# Editing a minibinder against a universal stress protein

The target is a universal stress protein from Anaerolineae, or possibly one domain of it. Its site is a largely helical surface of aromatic and aliphatic side chains, with several charged residues and a glycine-containing loop.

Target sequence: MTDSQPKQIICAVRGGAESRDTVSRAIQLALETGARLTFLHVMDAEFLQYATIGPLSVVYNELLEMGTFAMMILRDRAQRRGVTDVDYVVREGSIRKQLFQFAVATHAEVLVVGYPTRSSGRNVFEADEMDAFVTELERDAHIQVIQVKSANAARQ

Starting binder, 67 residues: METPDEYLLRRYREALRKALEIYKETGDEEVKAFIKLAMAYLASRLFFDLSDEIVEALLEEFREELE

A model of the two together, with the target as the first chain:
């Protein structure tokens, strides 16, 4: 059960204003604990349906490259702030399933996520779904979930 | 020299314009749906250090053309 490998923090990057605070929290936690930090980005399965439509495939690949480059920026930012063991992973599919499967498969101790907002255009979870997801991870997989609320939510 | 965020912004404008040109040529509603999804999903994630005003201005630019 316990091993000598460094423990892992996963930071799920979903976009929007809460992502800035979520990323900062994950970096700070990695610095405090010395744990490995992994930024995880899941390309929504809805995009996959367009990947094979003729002329859209070129545009889809450009957007995928941009998403990958954004993850590289976050890794480089964490490195500049002093996190020495940091990487990123890009997955495609159901966001909930990919987050759960990756966290369990890599034996993550902590998953850092943003708090869902009703006003964002692409909300991964409704509030009830987020609570169920957190419960599943904490109870069934023994993974701590840290939900980061945006500082700007109180102001509008 | 171009910052990484400026590079991403330029690349996304170019990619979205290519998709918009395809929509204008074809009238394909699936292409329009793709553009809307791309606007909502990727732009905010790529500009974490940019102000919400800059990101919103980019999105509004394309919303107006997509009608």
């Amino acid at each position: 059960m316990t091993d000598s490998q460094p423990k892992q923090i996963i930071c799920a990057v979903r976009g929007g204003a809460e992502s800035r605070d979520t990323v900062s929290r994950a970096i700070q936690l990695a610095l405090e604990t010395g744990a490995r930090l992994t930024f995880l980005h899941v390309m929504d399965a809805e995009f996959l349906q367009y990947a094979t439509i003729g002329p859209l495939s070129v545009v889809y690949n450009e957007l995928l490259e941009m998403g990958t480059f954004a993850m590289m920026i976050l890794r480089d930012r964490a490195q500049r702030r002093g996190v020495t063991d940091v990487d990123y992973v890009v997955r495609e599919g159901s966001i909930r399933k990919q987050l759960f499967q990756f966290a369990v498969a890599t034996h993550a101790e902590v998953l850092v996520v943003g708090y869902p907002t009703r006003s964002s255009g692409r909300n991964v979870f409704e509030a009830d779904e987020m609570d169920a997801f957190v419960t599943e991870l904490e109870r069934d997989a023994h993974i701590q979930v840290i939900q980061v609320k945006s500082a700007n939510a109180a102001r509008q | 020299m171009e910052t990484p965020d400026e590079y991403l912004l330029r690349r996304y404008r170019e990619a979205l314009r290519k998709a918009l040109e395809i929509y204008k040529e074809t009238g394909d509603e699936e292409v329009k749906a793709f553009i809307k999804l791309a606007m909502a999903y990727l732009a905010s994630r790529l500009f974490f250090d940019l102000s919400d005003e800059i990101v919103e201005a980019l999105l509004e630019e394309f919303r107006e053309e997509l009608e």

The binder's first helix lies along target Glu62, Met66 and Phe69, its second helix meets target Phe47, Tyr50 and Leu56, and the following loop reaches target Arg20 and Arg77. All structures and outcomes here are computed predictions, untested by experiment.

## Round 1: Y7H, F34M, L42M

With Y7H, F34M and L42M, predicted affinity falls relative to the starting design. Beforehand, binder Tyr7 rests against target Phe69, binder Phe34 sits among target Phe47, Tyr50, Leu56, Val59 and Leu63, and binder Leu42 has no consistent partner. The variant cannot be placed reliably, so its contacts are unknown. Lost aromatic packing is a plausible cause, though no single edit can be blamed.

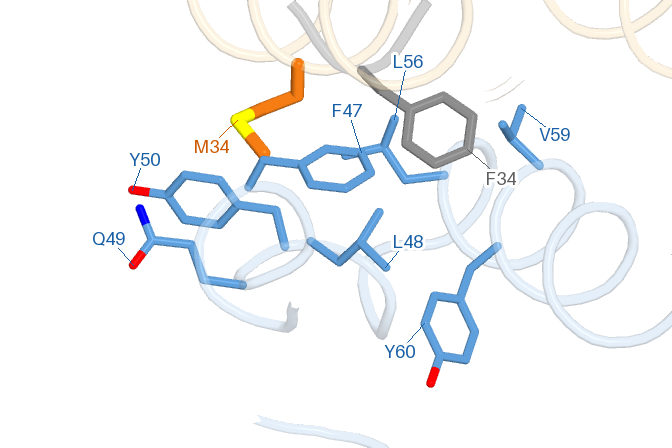
F34M, with the old side chain in gray, the new one in orange, and target residues including Phe47, Tyr50 and Leu56 in blue. Only one of the repeated predictions is pictured each time, with dashes for its possible hydrogen bonds; the text goes by what most predictions agree on, which may be fewer bonds.

## Round 2: R11F

Predicted affinity falls with R11F. Arg11, in the binder's first helix, forms a salt bridge with target Glu65 and lies against target Met66. Phenylalanine cannot pair with a carboxylate, which may explain the loss, although no dependable bound structure emerges.

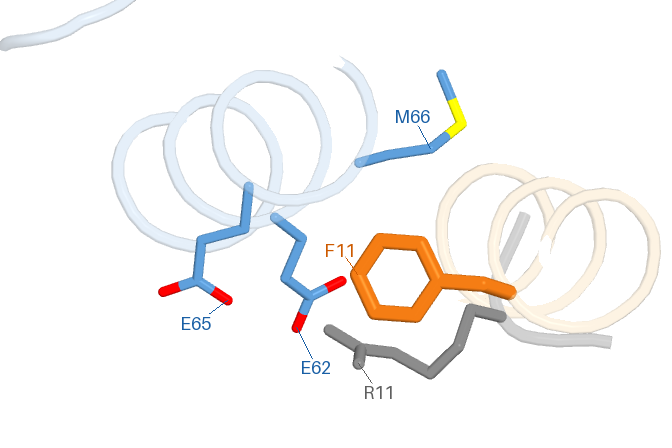
R11F beside target Glu62, Glu65 and Met66.

## Round 3: F34Y

F34Y lowers predicted affinity. The edit adds just a hydroxyl to binder Phe34, whose ring occupies the hydrophobic patch around target Phe47 and Leu56. The new contacts are uncertain, but the patch may lack room or a hydrogen-bond partner for that group.

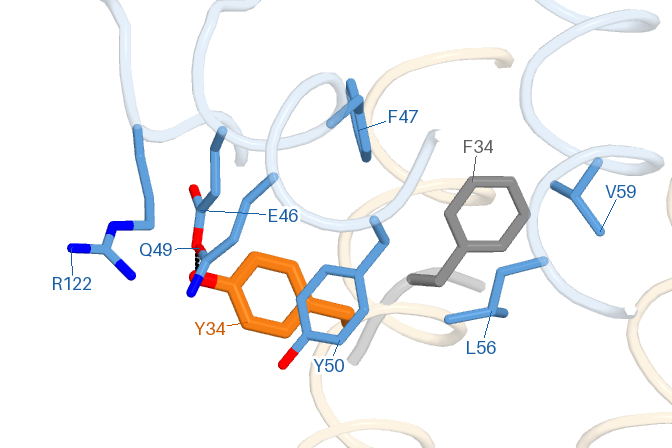
F34Y among target Phe47, Tyr50, Leu56 and Val59.

## Round 4: R11Q, I22S, F34W

Together, R11Q, I22S and F34W send predicted affinity sharply down. The binder gives up the charge that pairs with target Glu65, shrinks the side chain touching target Pro55, and enlarges the ring at position 34. Any of these could hurt, and the modelled complex is too uncertain to interpret.

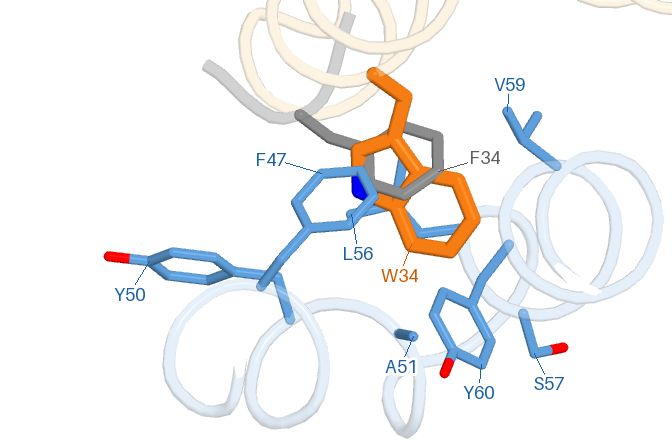
F34W with target Phe47, Tyr50, Leu56 and Tyr60.

## Round 5: K18F, A19L

Predicted affinity falls steeply with K18F and A19L. In the binder's first helix, Lys18 makes a salt bridge with target Glu62, and Ala19 fits against target Val59. The variant has no reliable placement; a lost charge pair and crowding at the alanine site are both possible reasons.

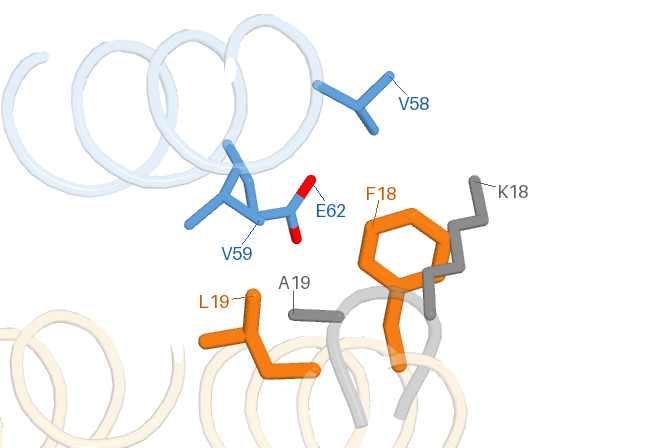
K18F and A19L opposite target Val58, Val59 and Glu62.

## Round 6: Y12F, A33E

With Y12F and A33E, predicted affinity rises, and this variant replaces the starting design as the current lead. Binder Phe12 contacts target Leu63 and Met66 just as the tyrosine does, while binder Glu33, like the alanine, only grazes target Tyr50. Binder Leu37 loses contact with target Arg122.

These contacts do not explain the gain. Removing a hydroxyl from nonpolar surroundings may help, but neither edit is tested alone.

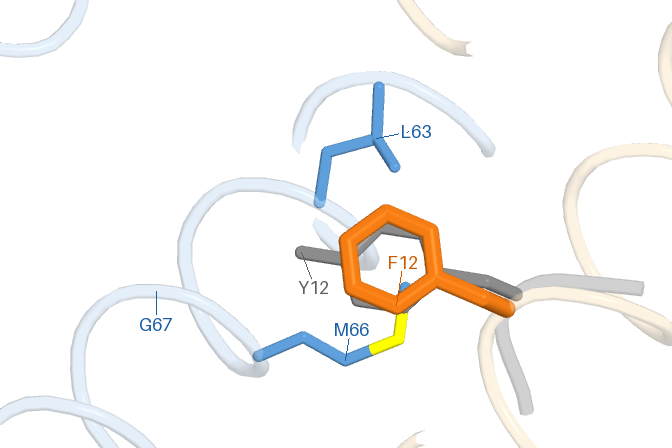
Y12F next to target Leu63, Met66 and Gly67.

## Round 7: L8I, L37A

The pair L8I and L37A lowers predicted affinity. In the current lead, binder Leu8 touches target Met66, Phe69 and Ala70, and binder Leu37 touches target Glu46 and Phe47. Branching closer to the backbone at one position and truncation at the other could each loosen the packing, though the new arrangement is unresolved.

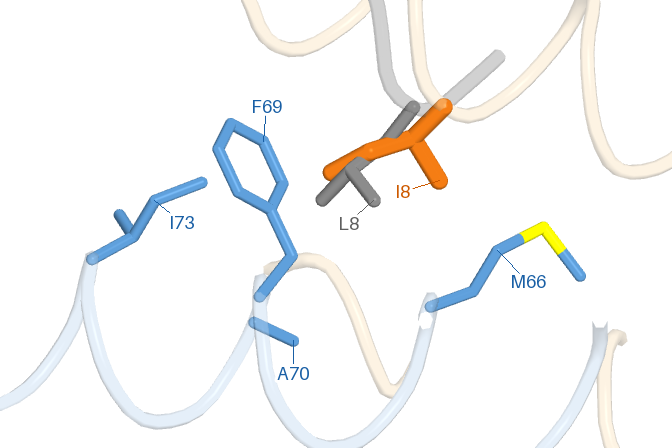
L8I near target Met66, Phe69, Ala70 and Ile73.

## Round 8: L8E

L8E brings a large fall in predicted affinity. A carboxylate replaces the binder leucine that covers target Met66, Phe69 and Ala70, and no trustworthy complex results. Burying a charge against these nonpolar residues is probably costly.

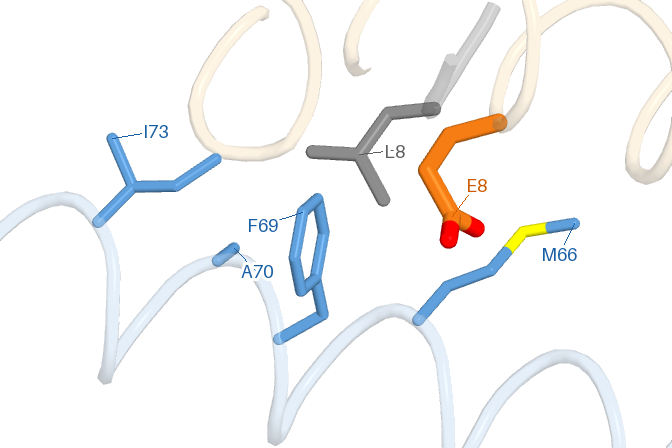
L8E facing target Met66, Phe69, Ala70 and Ile73.

## Round 9: I22T, E30Q

Predicted affinity falls under I22T and E30Q. Binder Ile22 leans on target Pro55, whereas binder Glu30 only brushes target Tyr50 and Ile53. The new contacts are unclear. As in round 4, a smaller, polar residue at position 22 may cover the proline poorly, but both rounds include other edits.

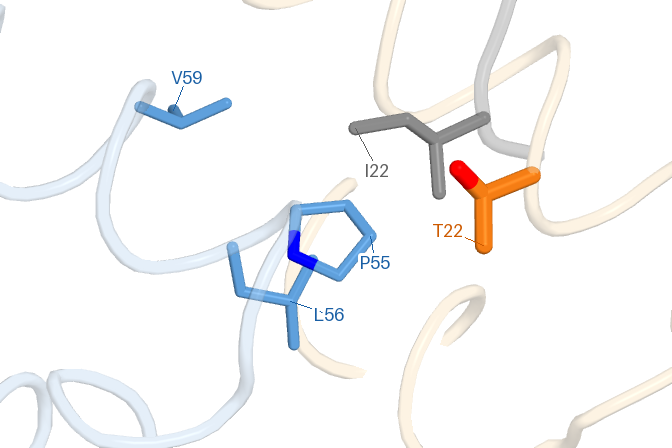
I22T beside target Pro55, Leu56 and Val59.

## Round 10: F12L

After F12L, predicted affinity falls sharply. Binder Phe12 spans target Leu63 and Met66, and the leucine variant cannot be positioned with confidence. Since tyrosine and phenylalanine both make these contacts, the position seems to need the reach or flat face of a ring as well as hydrophobicity.

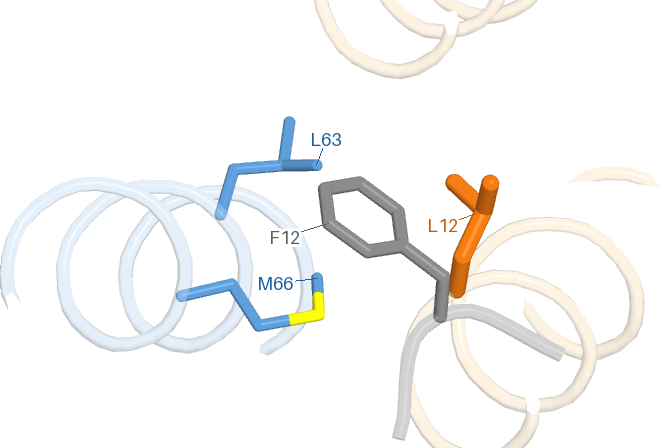
F12L against target Leu63 and Met66.

## Round 11: L8M

L8M reduces predicted affinity. Binder Met8 keeps the contacts with target Met66 and Phe69 but loses target Ala70, and binder Tyr41 separates from target Met43. The flexible, unbranched methionine may fit this surface less snugly than leucine.

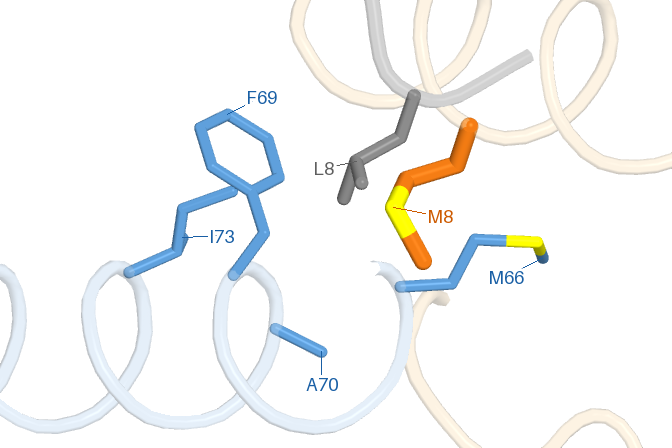
L8M with target Met66, Phe69, Ala70 and Ile73.

## Round 12: S44G, R45H, D52P

Predicted affinity holds about level with S44G, R45H and D52P, and the edits are not kept. In the binder's loop, Gly44 skims target Gly15 and Gly16, much as serine does. Binder His45 exchanges arginine's packing against target Arg14 for glancing contacts with target Gly15, Gly16, His41 and Ala70.

In the third helix, binder Pro52 drops aspartate's salt bridge to target Arg155. Elsewhere, binder Phe47 gains a backbone hydrogen bond to target Arg20. These changes may offset one another, or each may matter little.

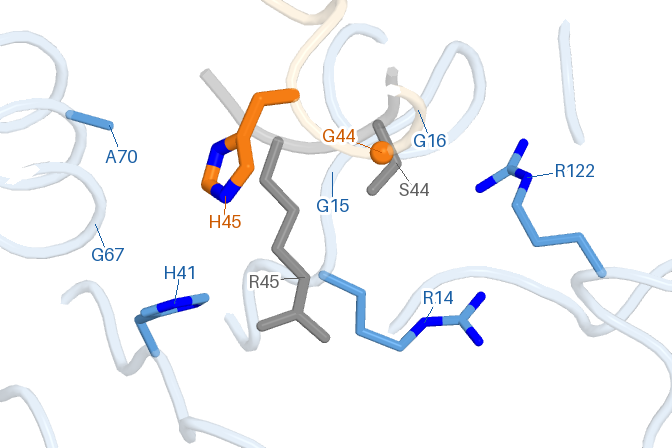
R45H and S44G near target Arg14, Gly15, Gly16 and His41.

## Round 13: F34L

A steep fall in predicted affinity follows F34L. Binder Phe34 reaches from target Phe47 and Tyr50 across to Leu56, Val59 and Leu63. Leucine probably underfills this space, although its placement is uncertain. Taken with F34Y, the result suggests a preference for a plain aromatic ring.

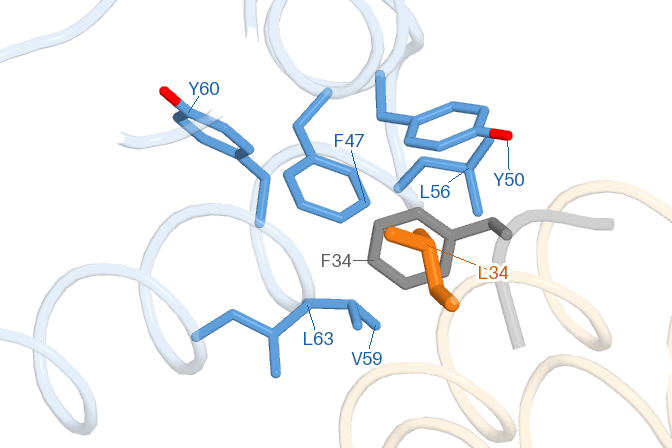
F34L among target Phe47, Tyr50, Leu56, Val59 and Leu63.

## Round 14: L37I

With L37I, predicted affinity falls. Binder Leu37 lies against target Glu46 and Phe47, and its isomer yields no dependable complex. Size is unchanged, so side-chain shape or isoleucine's lower helix propensity is the likelier cause.

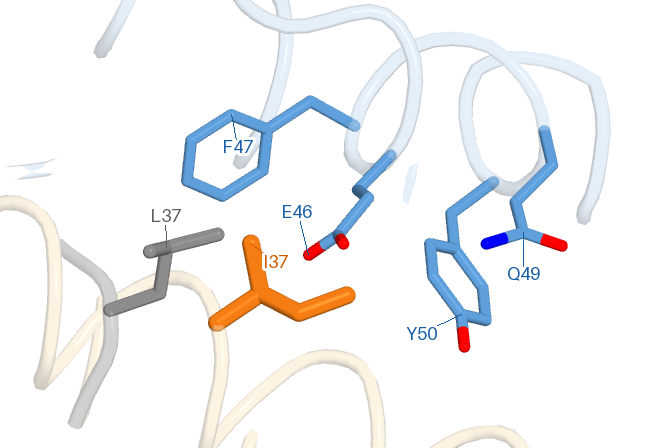
L37I beside target Glu46, Phe47, Gln49 and Tyr50.

## Round 15: E30L, F34L, F48V

Combining E30L, F34L and F48V makes predicted affinity fall sharply. The edits replace binder Glu30 at the rim near target Ile53, the ring at position 34, and binder Phe48, which contacts target Ser19 and Leu74. The new geometry is unresolved. F34L alone causes a large fall, so little can be inferred about the other two.

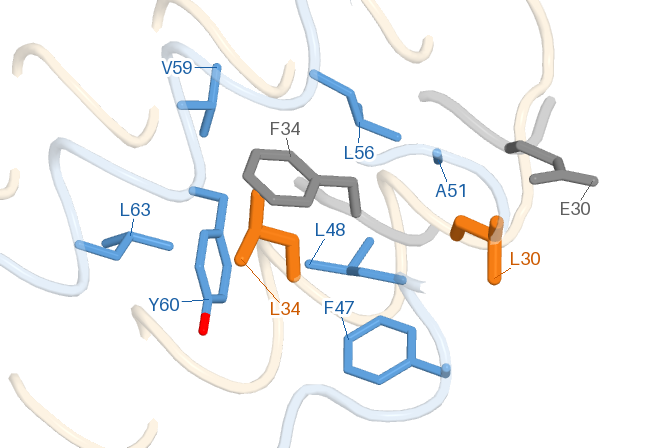
F34L and E30L with target Phe47, Leu56, Val59 and Tyr60.

## Round 16: D5S, A15I, E30R

D5S, A15I and E30R raise predicted affinity, and all three enter the current lead. Binder Ala15 scarcely reaches target Val59, Glu62 and Met66, whereas Ile15 settles against Glu62. Binder Arg30 turns glutamate's faint contact with target Ile53 into steady packing. Binder position 5 has no stable partner before or after.

Binder Arg11 loses its salt bridge to target Glu65, and binder Ala19 its contact with target Val59. Fuller packing at positions 15 and 30 may outweigh these losses, but the credit cannot be divided.

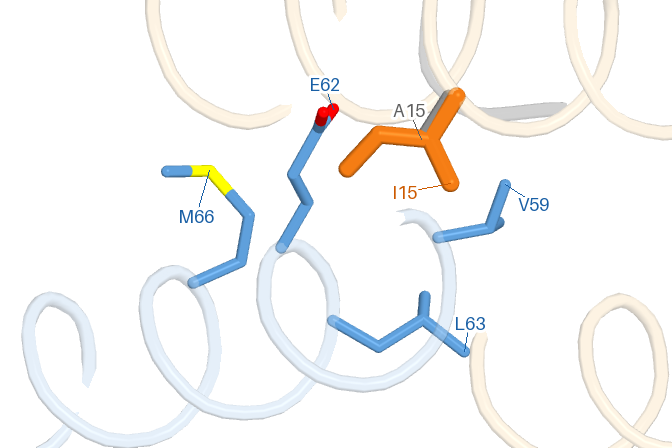
A15I opposite target Val59, Glu62, Leu63 and Met66.

## Round 17: R30K, Y41W, F48Y

Predicted affinity falls with R30K, Y41W and F48Y. Binder Lys30 still touches target Ile53. Binder Trp41 retains packing with target His41, Met43 and Phe47 and adds Leu63 and Gly67, but lacks tyrosine's hydrogen bond to His41.

Binder Tyr48 keeps target Leu74 and lies against target Arg20 and Arg77, giving up the Ser19 contact and a backbone hydrogen bond to Arg20. The extra packing may not repay the lost hydrogen bonds, though no edit is isolated.

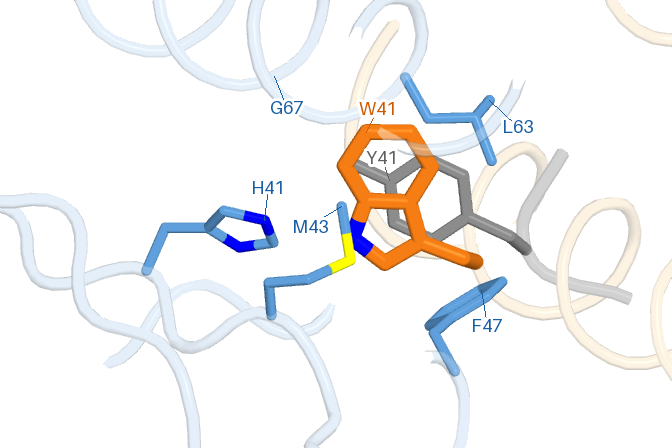
Y41W among target His41, Met43, Phe47, Leu63 and Gly67.

## Round 18: F48E

With F48E, predicted affinity rises, and the edit is kept. Binder Phe48 touches target Ser19 and Leu74 and makes a backbone hydrogen bond to target Arg20. Glu48 instead lies along Arg20 and forms a salt bridge with target Arg77, which binder Asp49 relinquishes. An acid plausibly suits these arginines better than a ring does.

Elsewhere, binder Arg30, Arg45 and Phe47 gain contacts with target Tyr50, Gly16 and Met66, respectively, while binder Pro4 and Leu8 lose target Ile73 and Ala70. A wider adjustment of the interface may therefore contribute.

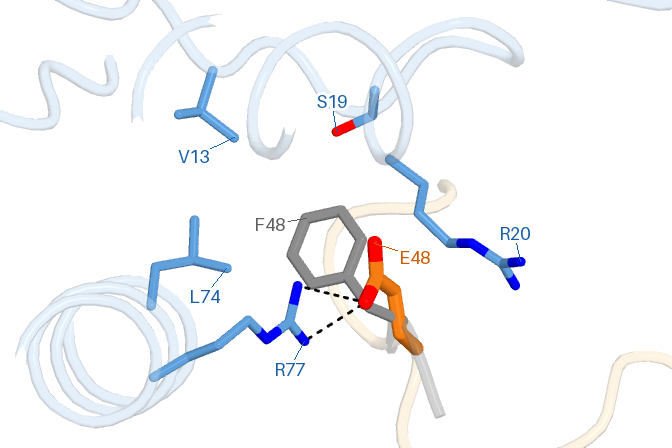
F48E near target Ser19, Arg20, Leu74 and Arg77.

## The resulting design

The best design comes from round 18 and carries D5S, Y12F, A15I, E30R, A33E and F48E. Its predicted affinity is far above that of the start, and its interface is modelled with confidence.

Final sequence: METPSEYLLRRFREILRKALEIYKETGDERVKEFIKLAMAYLASRLFEDLSDEIVEALLEEFREELE

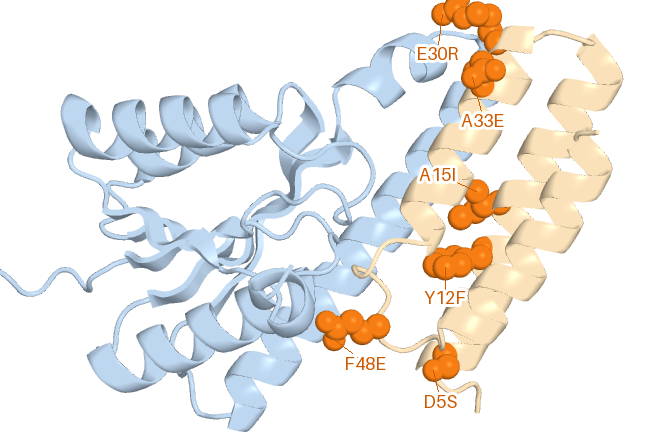
The final complex, with the target in pale blue, the binder in pale orange and side chains that differ from the start as orange spheres.

## What this target wants from a binder

The predictions favor a closely fitted hydrophobic center, with binder Phe34 among target Phe47, Tyr50, Leu56 and Val59, and binder Phe12 on target Met66. Leucine is preferred at binder positions 8 and 37. Binder Ile22 on target Pro55 and binder Tyr41, hydrogen-bonded to target His41, also persist, although neither is edited alone.

Around that center, they favor complementary charges. In the final model, binder Arg11 pairs with target Glu62 and again with Glu65, binder Lys18 with target Glu62, and binder Glu48 with target Arg77. Binder Ile15 and Arg30 add packing, with support only as part of a combined change, and binder residues 44 to 46 cover the target loop around Gly15.

The predictions argue against leucine at binder positions 12 and 34, a hydroxyl on the ring at 34, glutamate or methionine at 8, isoleucine at 37, and replacing the positive charge at 11, and possibly 18, with an aromatic ring.